Engineer: The target is a YlbF family regulator from Alicyclobacillaceae, possibly one domain of it: MTNAEMLEDAKIEEWSARADEVAEMIRESDVAAQFWQAREKMSRHARAIELFEMLKQKTNNIKVLESHYGLEHPRLVQAKAELTHIEDELSQIPVAFQYQCAQSELNMVVQEVVQRLMQRLRPVLPIEPGPRQGCGHGPDGQGCTCGESH

The starting minibinder is: MTPEELIEIYLSTDPETKEKLDSPEVKRLWSSEFFVRLGKELAKVPDPEERKRRFKGLMEYKAGKPFEDLEEALEILKGFIILALVLAEILENQ

Predicted complex (target, then binder):
């Protein structure tokens, strides 16, 4: 192994250690702890669990239908209406709402790290800041603003 | 799937091609060495705006999706941190 190869291996190890440090900070954070606590509470609520399983199944079914049919197809329209009903019922269950908020907050921490990585690269790769700067609004129906009205 | 094929998928701008990143086979190739190699290949893209577009698209695709599994999200994030550090090192020394 040449001196140059030893230096490159040392850099790879250093970069990996820095990545591990960031992941560990998130894993040990209060936001992660709140996420696990909310997940535990939700896991004890039979109806919420049932609805989340139905939500997952319906979302997957919609993806399949969209790959085979047009947007106005009756089966796709019906499936999306059913998804909306599931989402409405979930929104009325406090532990399900709390879990979704905790998930959103943890996702915001991940997005903050991504945004800082992009900022780190701006001098050598002119990347605009990330497209999201607020609470995460994902395609899974999370509308939570995490304690703010807007 | 080979590491070279996976690199081409990661560097693709086509959304349909990027859906292949969700397969279990991708996780088998997920390593620090892979992301270092990915960063080296991305740095070779000659057009700075294309390099920016591919990097931004990749970060938004994988890191911007809601996670169901915290450990999986953290593994994805670790890969992107390595990628960013490699890119910074290479591009700052050009």
């Amino acid at each position: 192994m040449t001196n140059a190869e030893m230096l490159e291996d040392a850099k790879i190890e250093e970069w990996s250690a820095r990545a591990d440090e960031v992941a560990e900070m998130i894993r040990e954070s209060d936001v992660a702890a709140q996420f696990w606590q909310a997940r535990e509470k939700m896991s004890r609520h039979a109806r919420a669990i049932e609805l989340f399983e139905m939500l997952k199944q319906k979302t997957n079914n919609i993806k399949v239908l969209e790959s085979h049919y047009g947007l106005e197809h009756p089966r796709l329209v019906q499936a999306k209406a059913e998804l909306t009903h599931i989402e409405d019922e979930l929104s009325q269950i406090p532990v399900a709402f709390q879990y979704q908020c905790a998930q959103s907050e943890l996702n915001m921490v991940v997005q903050e790290v991504v945004q800082r990585l992009m900022q780190r690269l701006r001098p050598v790769l002119p990347i605009e800041p990330g497209p999201r700067q607020g609470c995460g609004h994902g395609p899974d129906g999370q509308g939570c603003t995490c304690g703010e009205s807007h | 799937m080979t590491p070279e094929e996976l690199i081409e998928i990661y560097l693709s701008t086509d959304p349909e091609t990027k859906e292949k990143l969700d397969s279990p086979e991708v996780k088998r190739l997920w390593s620090s060495e892979f992301f270092v190699r990915l960063g080296k290949e991305l740095a070779k893209v000659p057009d700075p705006e294309e390099r920016k577009r591919r990097f931004k698209g990749l970060m938004e695709y994988k890191a911007g999706k809601p996670f169901e599994d915290l450990e999986e999200a953290l593994e994805i994030l670790k890969g992107f941190i390595i990628l960013a550090l490699v890119l910074a090192e290479i591009l700052e020394n050009q």

Analyst: All structures and outcomes here are computed predictions, with nothing measured in a lab.

Engineer: What about Lys40→Met + Lys52→Tyr in the binder? Lys40 salt-bridges target Glu8, while Lys52 touches target Pro126 and Ile127, hydrogen-bonding to the proline's backbone.

Analyst: The pair is predicted to be tolerated, with no real change, so the starting design stays. Met40 has no steady partner, and Tyr52 lies against target Met118, Leu125 and Ile127. New packing may offset the lost polar contacts.

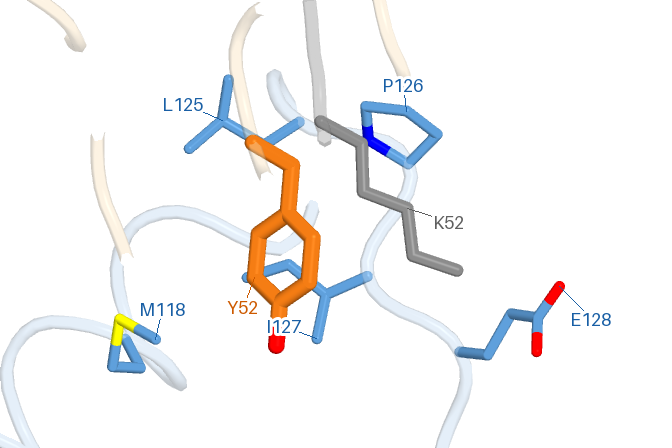
Lys52→Tyr near target Met118, Leu125 and Ile127, with the old side chain gray, the new orange and target residues blue. Here and below, any dashes link polar atoms that lie close in one sampled model; the text follows the consensus of the predictions, so the two can differ.

Engineer: And Ile81→Leu + Ala84→Leu, in the binder's last helix? Ile81 contacts target Ala19, Val22 and Leu117; Ala84 meets target Leu117 and Leu121.

Analyst: Predicted binding is far weaker. Leu81 keeps those partners and Leu84 reaches target Met118, but the binder shifts and its Phe55 loses target Leu121 and Leu125. Altered branching or added bulk probably disturbs a close fit.

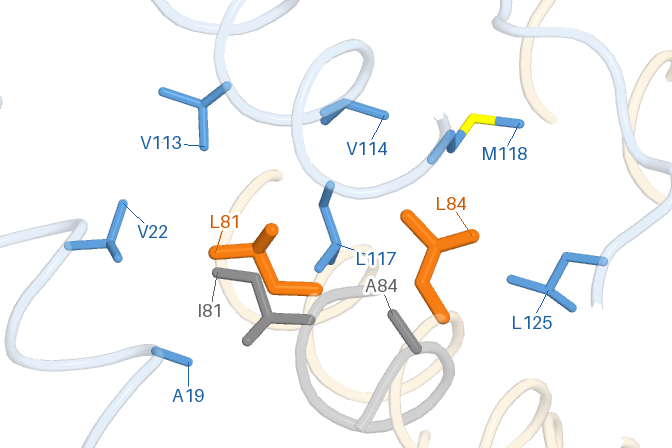
Ile81→Leu + Ala84→Leu near target Ala19, Val22, Leu117 and Met118.

Engineer: Phe67→Tyr + Lys78→Asn? Phe67, in a loop, rests on target Leu106 and Asn107, its backbone bonded to target Gln103. Lys78 salt-bridges target Asp20.

Analyst: This variant comes out behind in the prediction. Tyr67 keeps the backbone bond but moves onto target Val110, and Asn78 offers Asp20 only a neutral hydrogen bond. Either the moved ring or the lost charge could be responsible.

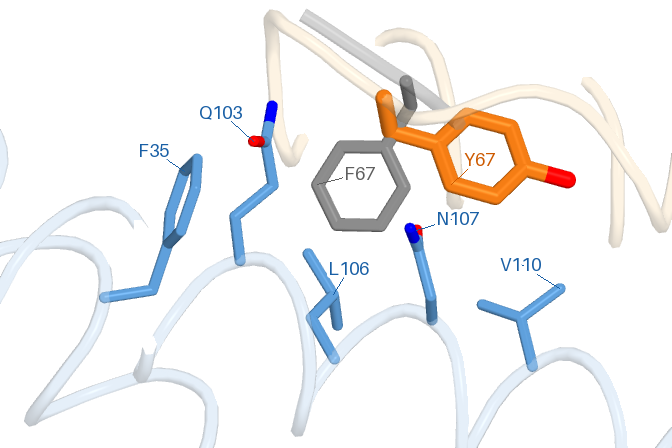
Phe67→Tyr near target Gln103, Leu106, Asn107 and Val110.

Engineer: Lys52→Ala + Phe80→Leu? Lys52 sits against target Pro126 and Ile127, and Phe80 grazes target Leu117.

Analyst: It is expected to be a stronger binder and becomes the current lead. Ala52 nestles against target Leu125, Pro126 and Ile127, and binder Phe55 gains target Met118. Leu80 remains marginal. A small side chain may let this target loop settle closer, though neither replacement is isolated.

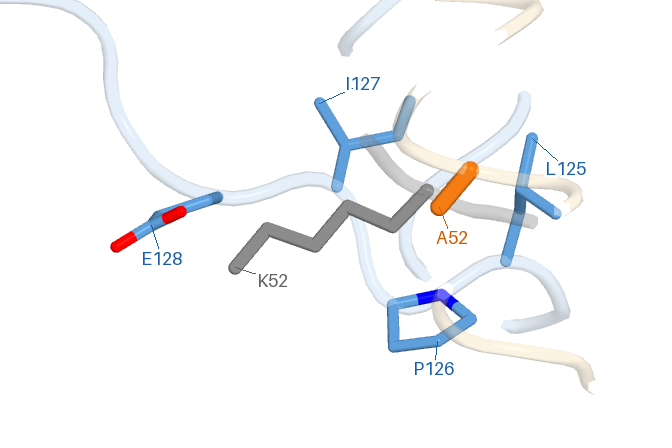
Lys52→Ala beside target Leu125, Pro126 and Ile127.

Engineer: Phe67→Leu + Asp69→Leu? Phe67 now touches target Phe35, Gln103, Leu106 and Asn107, while Asp69 skims target Arg39.

Analyst: That is predicted to be severely damaging. Leu67 makes only faint contacts, without the backbone bond, and Leu69 finds no steady partner. Leucine probably cannot fill the ring's place, and removing an acid near arginine may add to the cost.

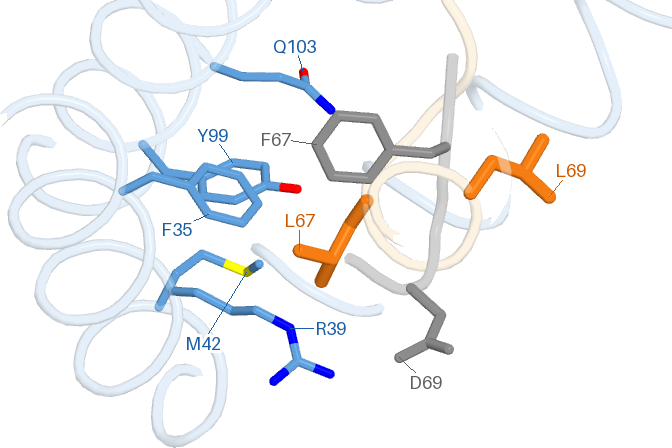
Phe67→Leu + Asp69→Leu near target Phe35, Arg39 and Gln103, with the old binder laid onto the new pose.

Engineer: Leu74→Met + Glu89→Arg? Leu74 covers target Ala23, Ile26 and Arg27. Glu89 pairs with target Lys11 and leans on target Trp15.

Analyst: Predicted binding is essentially unchanged, so the current lead stays. Met74 covers the same patch. Arg89 still meets Trp15 but puts like charge near Lys11, suggesting that salt bridge is dispensable.

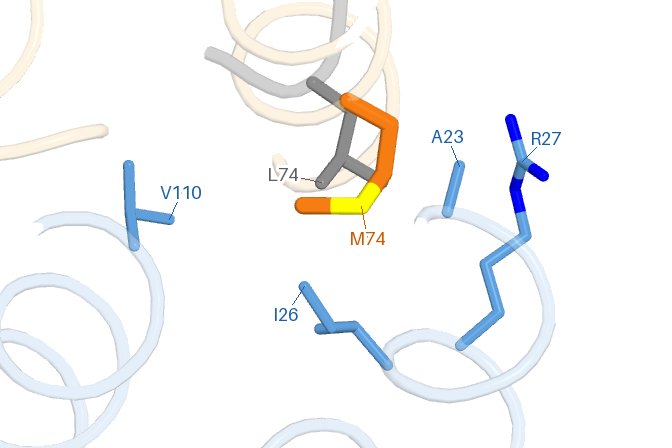
Leu74→Met against target Ala23, Ile26 and Arg27.

Engineer: Ile81→Val + Leu91→Val? Ile81 touches target Ala19, Val22, Val113 and Leu117, and Leu91, near the binder's end, touches target Val124 and Leu125.

Analyst: The variant is predicted to bind more weakly. Val81 loses Val113 and Val91 loses Leu125. Both remain hydrophobic but seem too short.

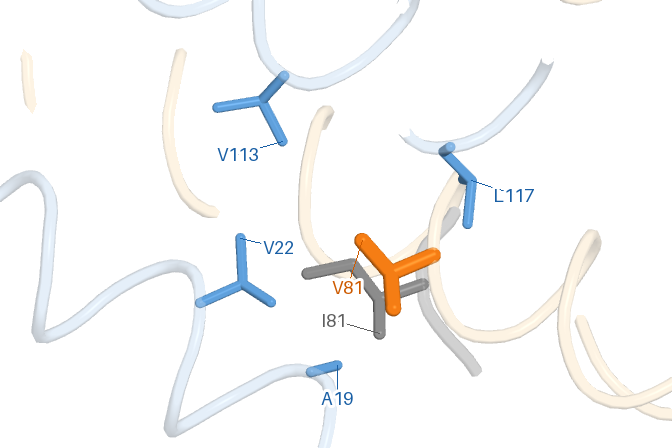
Ile81→Val among target Ala19, Val22, Val113 and Leu117.

Engineer: Leu74→Gln + Ile82→Thr? Leu74 lies on target Ala23, Ile26 and Arg27, and Ile82 on target Ser16 and Ala19.

Analyst: Here the prediction is for weaker binding. Gln74 hydrogen-bonds to Ala23's backbone but leaves Ile26, and Thr82 hardly reaches its partners. Since methionine was tolerated at 74, this face likely prefers nonpolar cover.

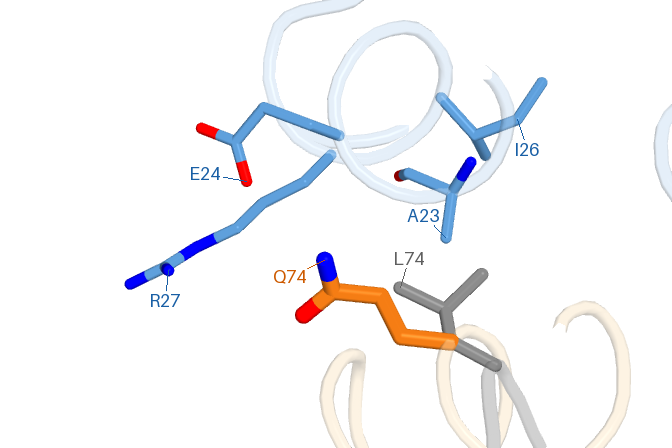
Leu74→Gln near target Ala23, Ile26 and Arg27.

Engineer: Pro66→Glu + Ala84→Ser? Pro66, in the loop, brushes target Asn107, and Ala84 contacts target Leu117.

Analyst: Together they are predicted to be advantageous, giving a new current lead. Ser84 keeps Leu117 and Glu66 remains peripheral, while binder Glu68 gains a salt bridge to target Lys56. Removing proline may let the loop adjust, but that bridge also appears in variants that fell behind, so the cause is uncertain.

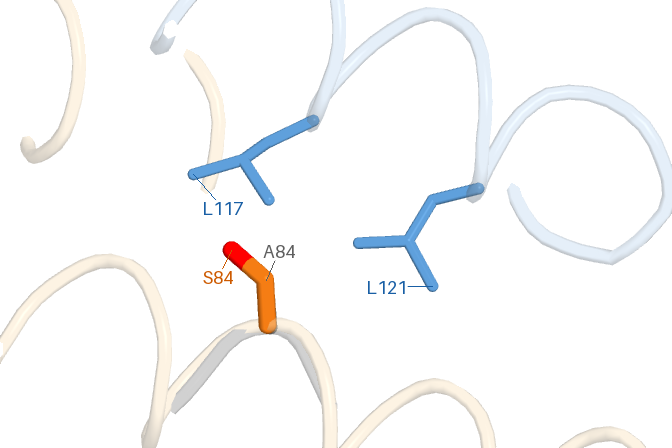
Ala84→Ser beside target Leu117 and Leu121.

Engineer: Ile81→Leu + Leu91→Asn? Ile81 sits among target Ala19, Val22, Val113 and Leu117; Leu91 spans target Val124 and Leu125.

Analyst: This is expected to be a much weaker binder. Leu81 misses Val113, and Asn91 bonds to Val124's backbone but loses Leu125. The binder shifts, as in the earlier Leu81 variant, hinting that isoleucine's shape matters.

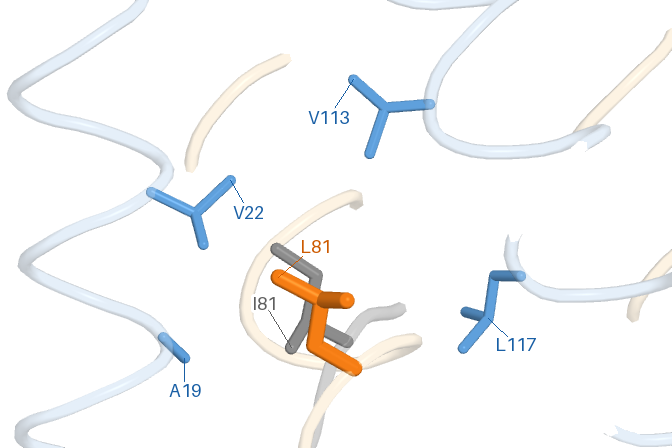
Ile81→Leu among target Ala19, Val22, Val113 and Leu117.

Engineer: Lys65→Arg + Leu91→Gln? Lys65 just reaches target Asn107, and Leu91 rests on target Val124 and Leu125.

Analyst: It falls far behind in the prediction. Arg65 stays marginal. Gln91 keeps both partners and adds a backbone hydrogen bond, but binder Glu92 loses its bridge to target Arg120. A polar amide probably suits this greasy spot poorly.

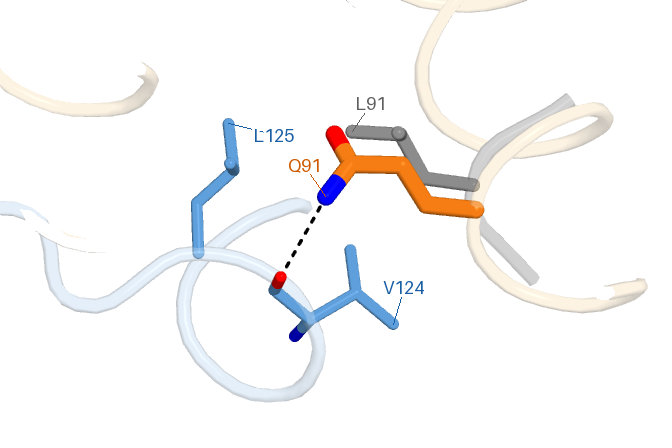
Leu91→Gln beside target Val124 and Leu125.

Engineer: Met59→Gln + Leu91→Ala? Met59, in the helix before the loop, contacts target Val114 and Leu117, while Leu91 covers target Val124 and Leu125.

Analyst: Binding is predicted to weaken sharply. Gln59 moves to target Ile127, Ala91 retains only Val124, and the binder shifts, its Phe55 leaving target Met118 and Leu121. Two hydrophobic anchors appear to be compromised at once.

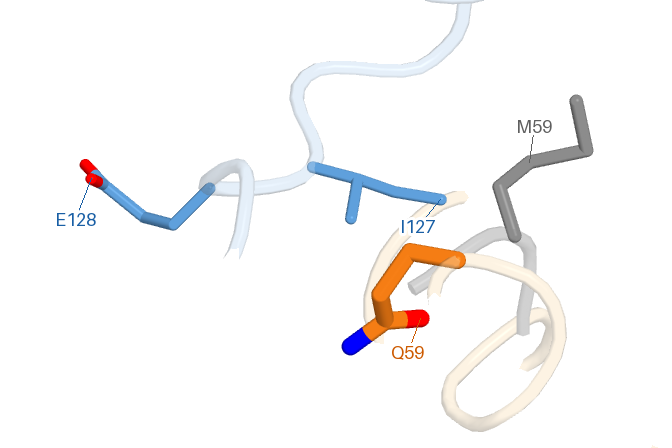
Met59→Gln near target Ile127 and Glu128, with the old binder laid onto the new pose.

Engineer: Glu33→Arg + Arg51→Tyr? Glu33 has no steady partner, and Arg51 leans on target Leu125.

Analyst: The pair is predicted to be very damaging. Arg33 grazes target Asp9 and Ile12, while Tyr51 loses steady contact. Uncovering Leu125 may contribute, but the contacts hardly explain so large a drop.

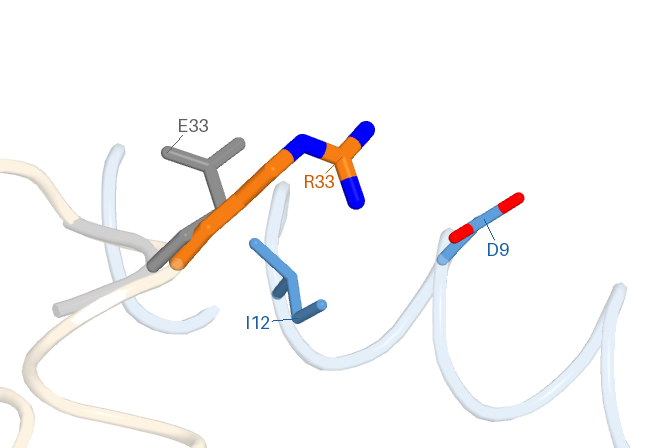
Glu33→Arg near target Asp9 and Ile12.

Engineer: Lys62→Tyr + Leu85→Glu? Lys62 makes no lasting contact, and Leu85 lies against target Trp15 and Arg18.

Analyst: This variant is predicted to bind more tightly and takes over as the current lead. Glu85 keeps Trp15 and salt-bridges target Arg18 and Arg120, while Tyr62 only brushes target Val110. An acid between two arginines is the likelier explanation, though it is not tested alone.

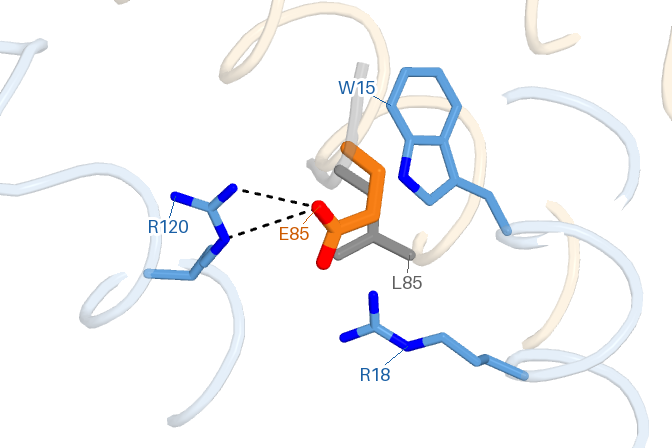
Leu85→Glu among target Trp15, Arg18 and Arg120.

Engineer: Glu68→Asp + Ile90→Val? Glu68 salt-bridges target Lys56 and bonds through its backbone to target Arg39. Ile90 has no steady partner.

Analyst: Both together are predicted to be tolerated, leaving the current lead in place. Asp68 preserves both interactions and Val90 stays off the target, so a shorter acid apparently suffices.

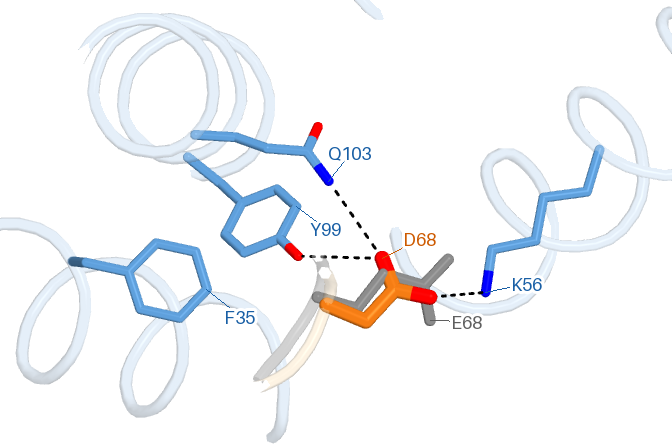
Glu68→Asp near target Phe35, Lys56 and Tyr99.

Engineer: Glu68→Asp + Ala88→Leu? Glu68 again holds target Lys56 and Arg39, and Ala88 touches target Leu121.

Analyst: The prediction comes out about level, and neither replacement is kept. Asp68 holds the same partners, and Leu88 extends to target Arg120 and Val124. There seems to be room here, but filling it brings no evident gain.

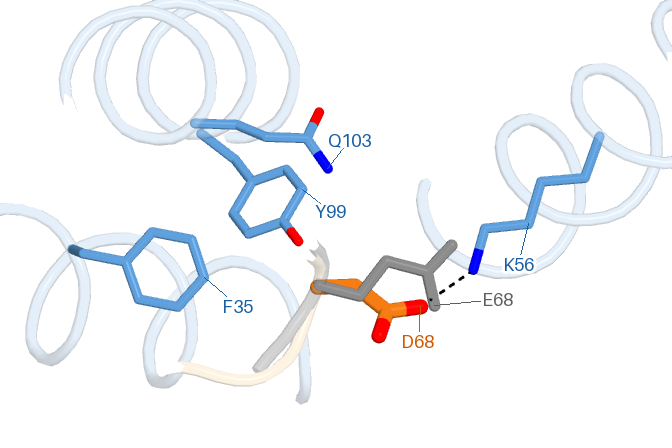
Glu68→Asp beside target Lys56, Tyr99 and Gln103.

Engineer: Which design is best overall?

Analyst: The one carrying Lys52→Ala + Lys62→Tyr + Pro66→Glu + Phe80→Leu + Ala84→Ser + Leu85→Glu. Its modelled interface is confident, and predicted binding is far stronger than at the start.

Its sequence is: MTPEELIEIYLSTDPETKEKLDSPEVKRLWSSEFFVRLGKELAKVPDPEERARRFKGLMEYYAGKEFEDLEEALEILKGLIILSEVLAEILENQ

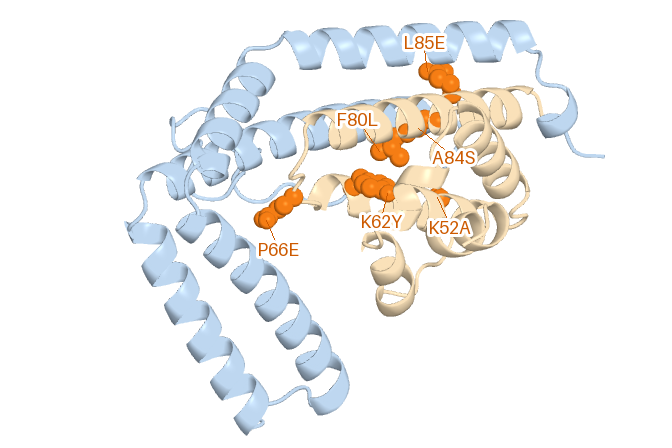
The whole final complex, with the target pale blue, the binder pale orange and side chains that differ from the start as orange spheres.

Engineer: What does this target want from a binder?

Analyst: The predictions favor a closely fitted hydrophobic core: binder Ile81 against target Ala19, Val22 and Leu117, Phe55 and Met59 over the target stretch from Val114 to Ile127, and Leu91 at target Val124. They also favor phenylalanine at binder position 67, leucine or methionine at 74, and small residues at 52 and 84.

Around that core, they favor binder acids facing positive target residues: Glu85 between Arg18 and Arg120, and either acid at 68 near Lys56. Binder Lys78, opposite target Asp20, and Arg51, on target Leu125, seem worth keeping.

They disfavor reshaping binder Ile81, shortening Leu91, bulk at 84, and polar side chains at 59, 74 or 91, even with an added hydrogen bond. Because replacements came in pairs, each single-position preference remains an inference.